The target is a bacterial GFA family protein.

Target sequence: MADVLTGSCLCGGVRFELTEPPLSASYCHCTRCQKRTGTAASPQARIVPGSIRVTGDELVRAYEPPDGFPKAFCSACGSALWSINPDTGQIASIRMSLFDDDPGVRPSYRQFTAYAAEWEPIPDDGLPHYPERPPPQPG

Starting antibody Fv, numbered sequentially along each chain: VH: QITLKESGPTLVKPTQTLTLTCTFSGFSLSTFGVRVSWIRQPPGKALEWLASITNTDKKLYNPSLKSRLTVTKDTSKNQVVLTMTNMDPVDTATYYCARSDQFGNDYWGQGTLVTVSS VL: DIQMTQSPSSLSTSVGDRVTITCRASQDIYRVLAWYQQKPGKAPKLLIYDATSLQSGVASRFSGSGSGTDFTFTISSLQPEDVATYFCQQKYELPFTFGQGTKLEIK

Folding the sequences together gives this model.
């Protein structure tokens, strides 16, 4: 039996399983990601729609910005969880720090670098930088 | 026990406004990710999603009917209300409310048949 | 709008037989597909979600497979109580559309 990828918030009250590997990963430098994670950039994994199961739903809360995607977090421990498509309710991207084990994908680009924190230089790691949202990714 | 029940008129004249109330119990519309959806089924035809209302009061409408639909909620009464304007005989259908999430509609009311006739 | 096309439109078969119903989406919906059973005069009942996941309390003879645009619903051994109409639904994007249904009968 193939192993599923799992993860949780800090307190363990919100858990997830992925039945398929994430499609891609990236760093987001936008100010929303900085504020909601308390970091200079948020590494996130885009998942296959329909591949995730969550337990502990009663602990999940979300901040809904005036535009864009709601930002889910654990109401018990504050862990940032994922973004949500506001129309469909589908989980769009997961904070990579939530995985129990290595998810097997690596961030391949940095987005919203125009908003990067001045107090933390972006590493010279060879990743492409997109000042705003990148073009739609193939496949 | 999760239950939902539709209530409202069963006969409506063309051009009138239909108002249906969904009264539910056994769950909270304050729970994240939980929605209440309105779905109709004309006799012998496919189901059609009309509208949903979310735990944060976001309202979603079928684009083909958006100008005619309004959905609201009263969380303290465990009710969701659908209003549909300018009814026409083609709108004759059984109207259901259902508890929904991103996966599907897991609990349904029994439905109420609304006939639109002169 | 994403169109959901089911086949066959009706099916008559015997108790114990394997039943297969297909659903095709007009565009990629990944795995975001549900299957419902509806008996005459009753509300639909959710059987399968995310293409393959069995809803709690649903008999194990029901299963789903597929991803992308082509999906299959299977009853491994037809029982008398399985006489119903079966519908697929995509929840990948608005509006959440249903298939036309497949009417299943026992001969």
């Amino acid at each position: 039996m193939a192993d599923v990828l799992t993860g949780s918030c800090l307190c363990g009250g919100v858990r997830f399983e992925l039945t398929e590997p994430p499609l891609s990963a990236s760093y987001c430098h936008c100010t929303r990601c900085q504020k909601r994670t308390g970091t200079a950039a948020s590494p996130q994994a885009r998942i296959v729609p329909g591949s995730i199961r969550v337990t502990g739903d009663e602990l999940v809360r979300a901040y809904e910005p005036p535009d864009g995607f709601p930002k889910a977090f654990c109401s018990a421990c504050g862990s940032a969880l994922w973004s949500i498509n506001p129309d469909t309710g589908q989980i769009a991207s997961i904070r990579m720090s939530l995985f129990d084990d290595d998810p097997g994908v690596r961030p391949s680009y940095r987005q919203f670098t125009a908003y990067a924190a001045e107090w933390e230089p972006i590493p010279d790691d060879g990743l492409p930088h997109y000042p705003e949202r990148p073009p739609p990714q193939p496949g | 026990q999760i239950t939902l029940k539709e209530s409202g008129p069963t006969l409506v004249k063309p051009t009138q406004t239909l108002t249906l109330t969904c009264t539910f119990s056994g769950f909270s519309l304050s729970t994240f990710g939980v929605r209440v959806s309105w779905i109709r089924q004309p006799p012998g035809k496919a189901l059609e999603w009309l509208a949903s209302i979310t735990n944060t009061d976001k309202k979603l409408y079928n684009p083909s009917l958006k100008s005619r639909l309004t959905v609201t909620k009263d969380t303290s009464k465990n009710q969701v209300v659908l209003t549909m304007t300018n009814m026409d005989p083609v709108d004759t259908a059984t109207y259901y409310c259902a508890r929904s999430d991103q996966f599907g509609n897991d609990y349904w009311g029994q439905g109420t048949l609304v006939t639109v006739s002169s | 709008d994403i169109q959901m096309t089911q086949s066959p439109s009706s099916l008559s078969t015997s108790v114990g037989d394997r039943v297969t119903i297909t659903c095709r989406a007009s565009q990629d919906i990944y795995r975001v597909l549900a299957w419902y059973q509806q008996k005459p005069g009753k509300a639909p009942k959710l059987l399968i979600y995310d293409a393959t996941s069995l809803q709690s309390g649903v008999a194990s003879r029901f299963s789903g497979s597929g991803s992308g645009t082509d999906f299959t619903f299977t009853i491994s051994s037809l029982q008398p109580e399985d006489v119903a109409t079966y519908f697929c639904q995509q929840k990948y994007e608005l509006p959440f559309t249903f298939g036309q249904g497949t009417k299943l009968e026992i001969k």

Every structure and binding effect described here is computed, not measured.

## Trial 1: light I29V

Should I worry that light I29V might wreck predicted binding?

Yes, binding is predicted to worsen greatly. Light I29, in CDR-L1, has no steady contact with the target, yet shortening it leaves no reliable bound structure. It may support the loop from within, but the contacts do not explain the loss.

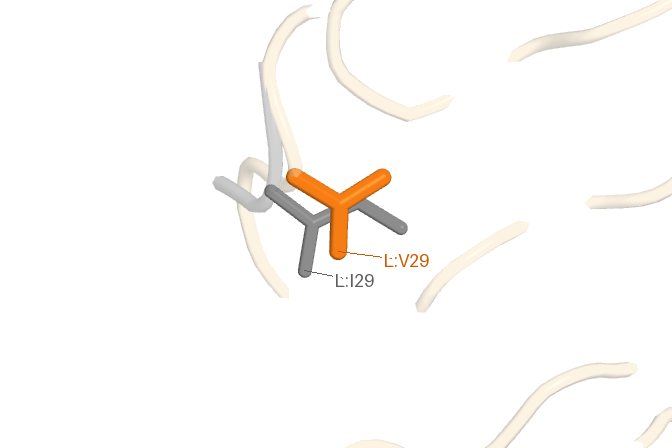
Light I29V, with the old side chain gray and the new one orange; target residues, blue in other close-ups, are too distant to appear. Each close-up shows one of several predicted models, with close polar atoms joined by dashes; the description keeps to bonds found in a majority of the models.

## Trial 2: heavy T56D

Would the antibody be expected to bind better or worse after heavy T56D?

Far worse, by prediction. Heavy T56, in CDR-H2, rests against target E64 and hydrogen-bonds to it. With aspartate the complex becomes uncertain, plausibly because the two negative charges repel.

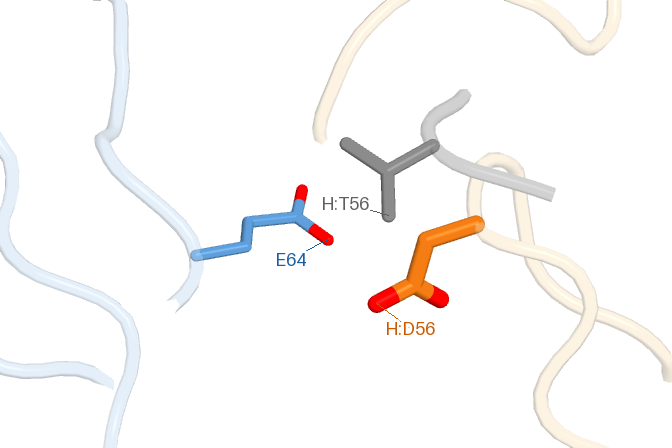
Heavy T56D beside target E64.

## Trial 3: light R31S/Y92L

True or false: light R31S/Y92L would boost predicted affinity.

False; predicted affinity drops steeply. Light R31, in CDR-L1, forms a salt bridge with target E20 and a hydrogen bond to the target G50 backbone. Light Y92, in CDR-L3, leans on target P49. The variant cannot be placed reliably. Smaller side chains may cover this target loop poorly, but neither edit can be blamed alone.

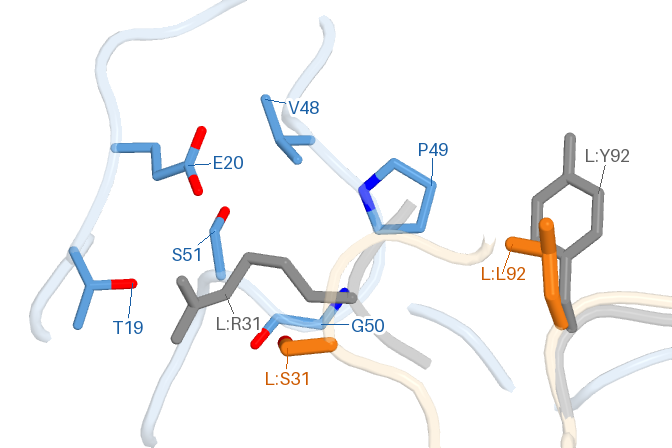
Light R31S/Y92L with target E20, P49 and G50.

## Trial 4: heavy N55H

I'm worried heavy N55H might spoil predicted binding. Should I be?

No, it seems to leave computed binding alone. Heavy N55, in CDR-H2, has no steady target partner, and histidine only grazes target E64, apparently too lightly to matter. The edit is not kept.

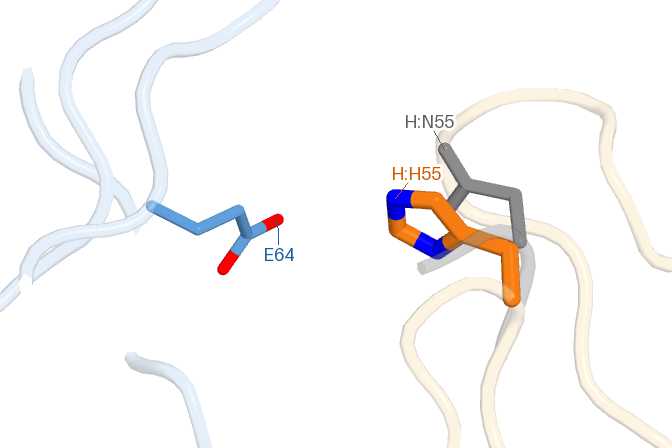
Heavy N55H near target E64.

## Trial 5: heavy L60K

Is modelled binding better or worse after heavy L60K?

Neither, it is predicted to be similar. Heavy L60, in CDR-H2, lies against target D87, and lysine adds a salt bridge to that contact. Heavy F32 also reaches target P70, while heavy K58 loses touch with target P86. These changes may cancel, and the starting antibody remains the best design so far.

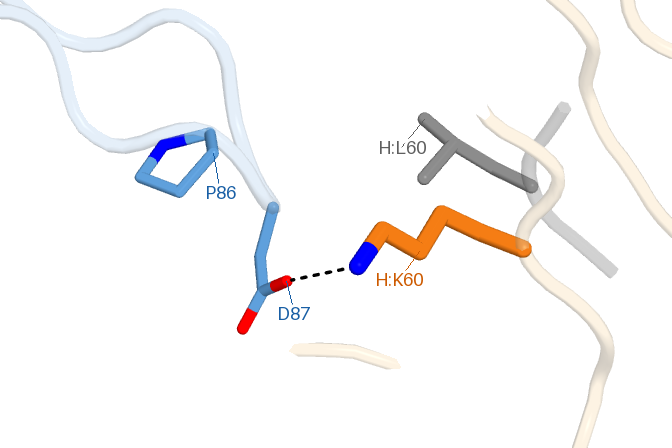
Heavy L60K with target P86 and D87.

## Trial 6: heavy R35S

True or false: heavy R35S would raise computed affinity.

False; computed affinity falls sharply. Heavy R35, in CDR-H1, hydrogen-bonds to the backbone of target D87. Serine is probably too short to reach that loop, and no dependable binding arrangement emerges.

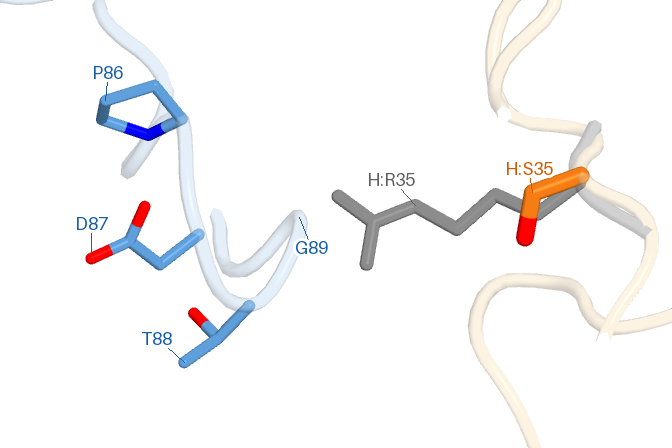
Heavy R35S overlaid on the earlier design's pose, with target P86, D87, T88 and G89.

## Trial 7: heavy L60H

Should I worry that heavy L60H might ruin predicted binding?

No, it is expected to enhance it, and this becomes the best design so far. Histidine sits against target D87 as leucine did, perhaps offering a more polar neighbor for the acid. Elsewhere, light D50 now meets target R53, although the positive light R31 also comes close to that arginine. The contacts do not single out a cause.

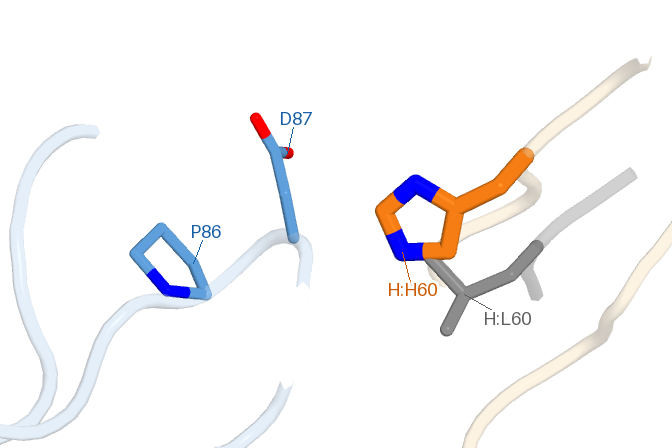
Heavy L60H with target P86 and D87.

## Trial 8: light R31W/T52Q

Would predicted binding be better or worse after light R31W/T52Q?

Much worse, the prediction suggests. Light R31 pairs with target E20 and lies along target P49, G50 and S51, while light T52, in CDR-L2, makes no steady contact. The variant has no trustworthy bound structure. Tryptophan may crowd the target loop, though the two edits are not separated.

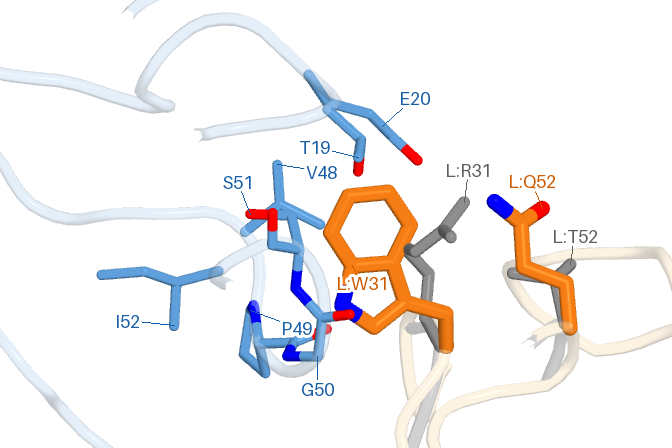
Light R31W/T52Q overlaid on the earlier design's pose, with target E20 and V48 through I52.

## Trial 9: heavy T56Y/light E93L

True or false: heavy T56Y/light E93L would boost modelled affinity.

False; modelled affinity goes far down. Heavy T56 hydrogen-bonds to target E64, whereas light E93, in CDR-L3, only brushes target T88. After the edits, the antibody's placement is uncertain. Tyrosine may be too bulky beside target E64, but the lost light-chain charge could also matter.

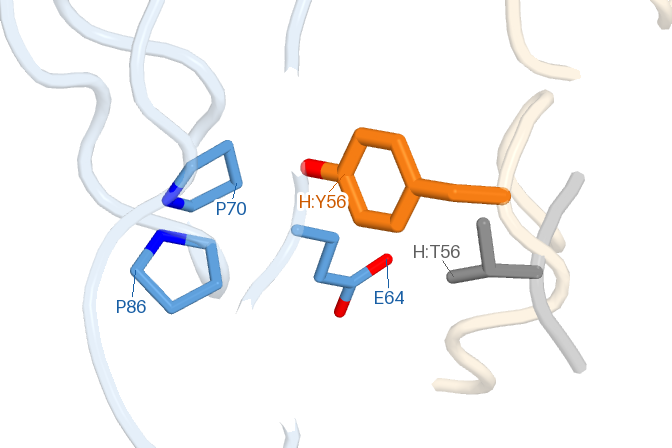
Heavy T56Y with target E64, P70 and P86.

## Trial 10: light R31T/L94V

I'm worried light R31T/L94V might wreck computed binding. Should I be?

Yes, a large loss is predicted. Light R31 lines the target loop around G50, and light L94, in CDR-L3, touches target D87. The variant gives no convincing complex. Both replacements are shorter and branch near the backbone, so either could fit its patch poorly.

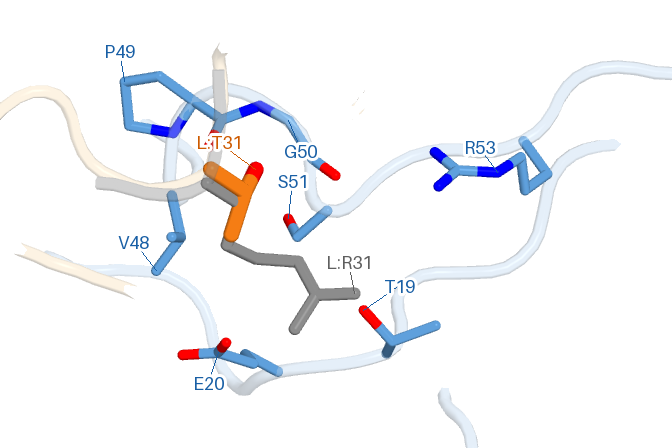
Light R31T overlaid on the earlier design's pose, with target E20, P49, G50 and S51.

## Trial 11: light D50L

Would the antibody be expected to bind better or worse after light D50L?

Worse, by prediction. Light D50, in CDR-L2, touches target G50 and forms a salt bridge with target R53. Leucine keeps only the first contact, and light R31 loses its hydrogen bonds to the backbone of target P49 and G50. This suggests that light position 50 suits a polar side chain.

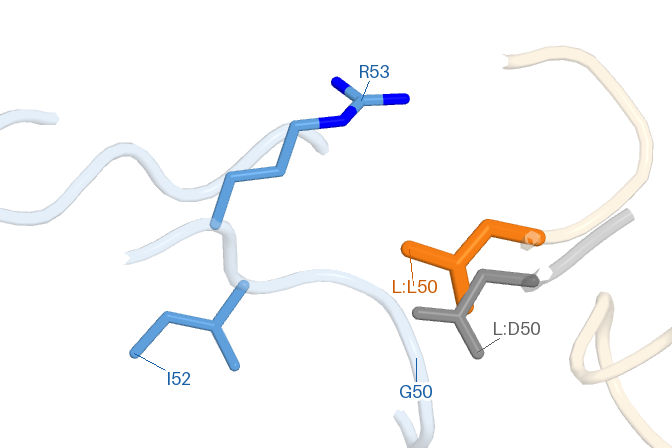
Light D50L with target G50, I52 and R53.

## Trial 12: heavy H60K/light R31Q

True or false: heavy H60K/light R31Q would increase predicted affinity.

False; predicted affinity goes down. Heavy K60 gains a salt bridge to target D87, but light Q31 merely skims target E20 and the loop that arginine held. Heavy R35 also loses contact with target T88. Either edit may contribute, since histidine has already outperformed lysine at heavy position 60.

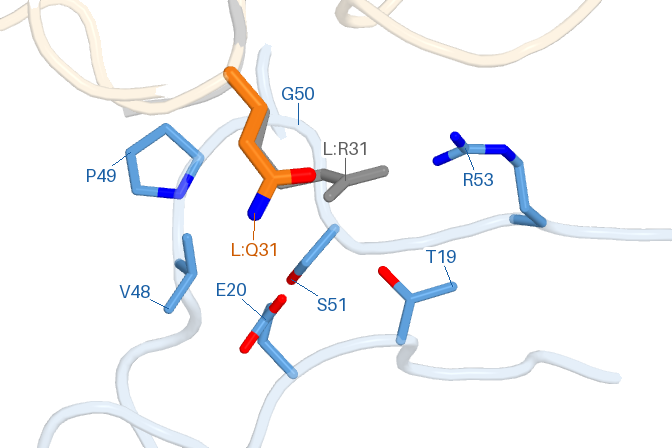
Light R31Q with target E20, P49, G50 and S51.

## Trial 13: light S53W

Should I worry that light S53W might spoil modelled binding?

No, modelled binding stays about level. Light S53, in CDR-L2, hydrogen-bonds to target R53, and tryptophan rests against that arginine instead. Heavy F32 gains contact with target P70, while light R31 loses its salt bridge to target E20. The exchange seems even, and the edit is not kept.

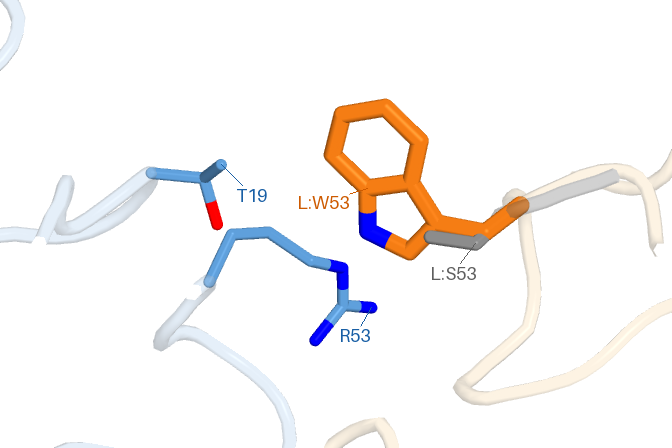
Light S53W with target T19 and R53.

## Trial 14: heavy T56N/light R31L

Is computed binding better or worse after heavy T56N/light R31L?

Better, by prediction, and both edits join heavy L60H in the best design so far. Light L31 gives up the salt bridge to target E20 but nestles against target V48, G50 and S51, keeping the backbone hydrogen bond with target P49. It also removes a positive charge near target R53. Heavy N56 only grazes target E64, where threonine made a hydrogen bond. Close packing with less repulsion may explain the gain, but neither edit is tested alone.

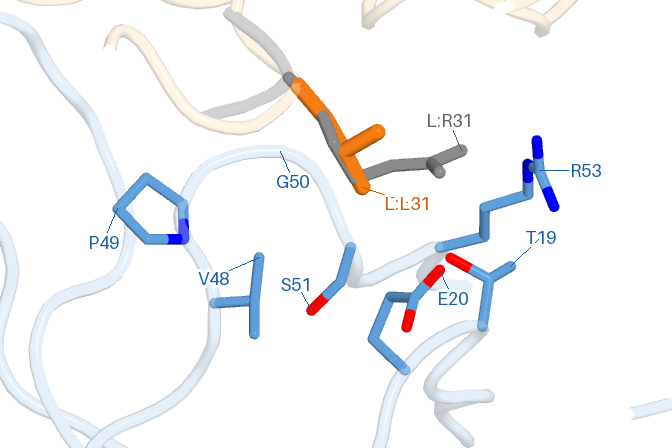
Light R31L with target E20, V48 through S51, and R53.

## Trial 15: light D50N/K91R

True or false: light D50N/K91R would boost predicted affinity.

True, predicted affinity goes up, and both edits are kept. Light D50 by now only touches target G50, whereas asparagine, whose amide can donate hydrogen bonds, engages the backbone of target G50 and I52. Light R91, in CDR-L3, brushes target T88 and Q90 as lysine did. Heavy Q102 shifts its packing from target Q90 to I91 and gains a hydrogen bond to that residue's backbone, while light L31 loses target V48. The new hydrogen bonds plausibly help, though the credit belongs to the pair of edits.

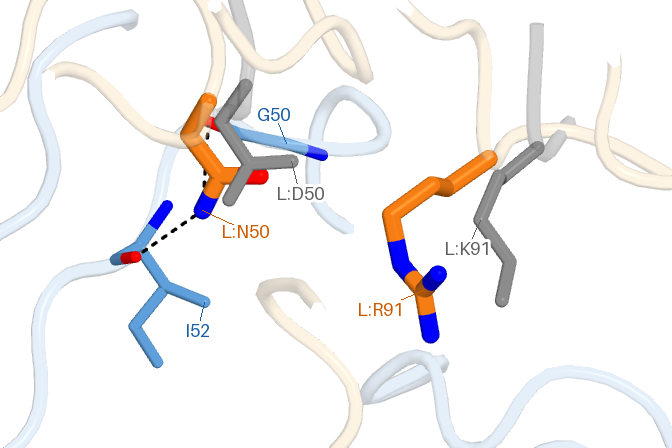
Light D50N/K91R with target G50 and I52.

## What the predictions favor

The best design overall carries heavy T56N/L60H and light R31L/D50N/K91R. It is predicted to bind far better than the start, with a confidently modelled interface.

Final sequence: VH: QITLKESGPTLVKPTQTLTLTCTFSGFSLSTFGVRVSWIRQPPGKALEWLASITNNDKKHYNPSLKSRLTVTKDTSKNQVVLTMTNMDPVDTATYYCARSDQFGNDYWGQGTLVTVSS VL: DIQMTQSPSSLSTSVGDRVTITCRASQDIYLVLAWYQQKPGKAPKLLIYNATSLQSGVASRFSGSGSGTDFTFTISSLQPEDVATYFCQQRYELPFTFGQGTKLEIK

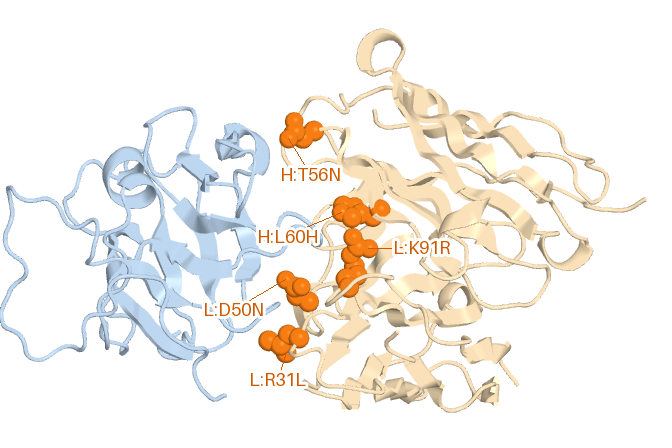
The whole final complex, with the target pale blue, the antibody pale orange and the side chains that differ from the start as orange spheres.

At the target loop from P86 to I91, the predictions favor long, polar side chains: heavy R35 and Q102 to reach the backbone, and heavy K58 to pair with target D87. Histidine is preferred at heavy position 60, with light L94 and F96 supplying nonpolar packing.

Beside target E64, they favor modest, neutral hydrogen-bonding groups. Heavy N55 and N56 both bond to it in the final model, while the aromatic heavy F32 covers target A62, P70 and I84.

Along target V48 to R53, they favor nonpolar or aromatic packing from light Y30, L31, V32 and Y92, with hydrogen bonds from light N50 and S53.

They argue against shortening heavy R35 or light I29, placing an acid at heavy position 56, or putting leucine at light position 50. Tyrosine at heavy position 56 and serine, threonine, glutamine or tryptophan at light position 31 are also suspect, though each is tried only alongside another edit. An extra salt bridge does not guarantee better predicted binding.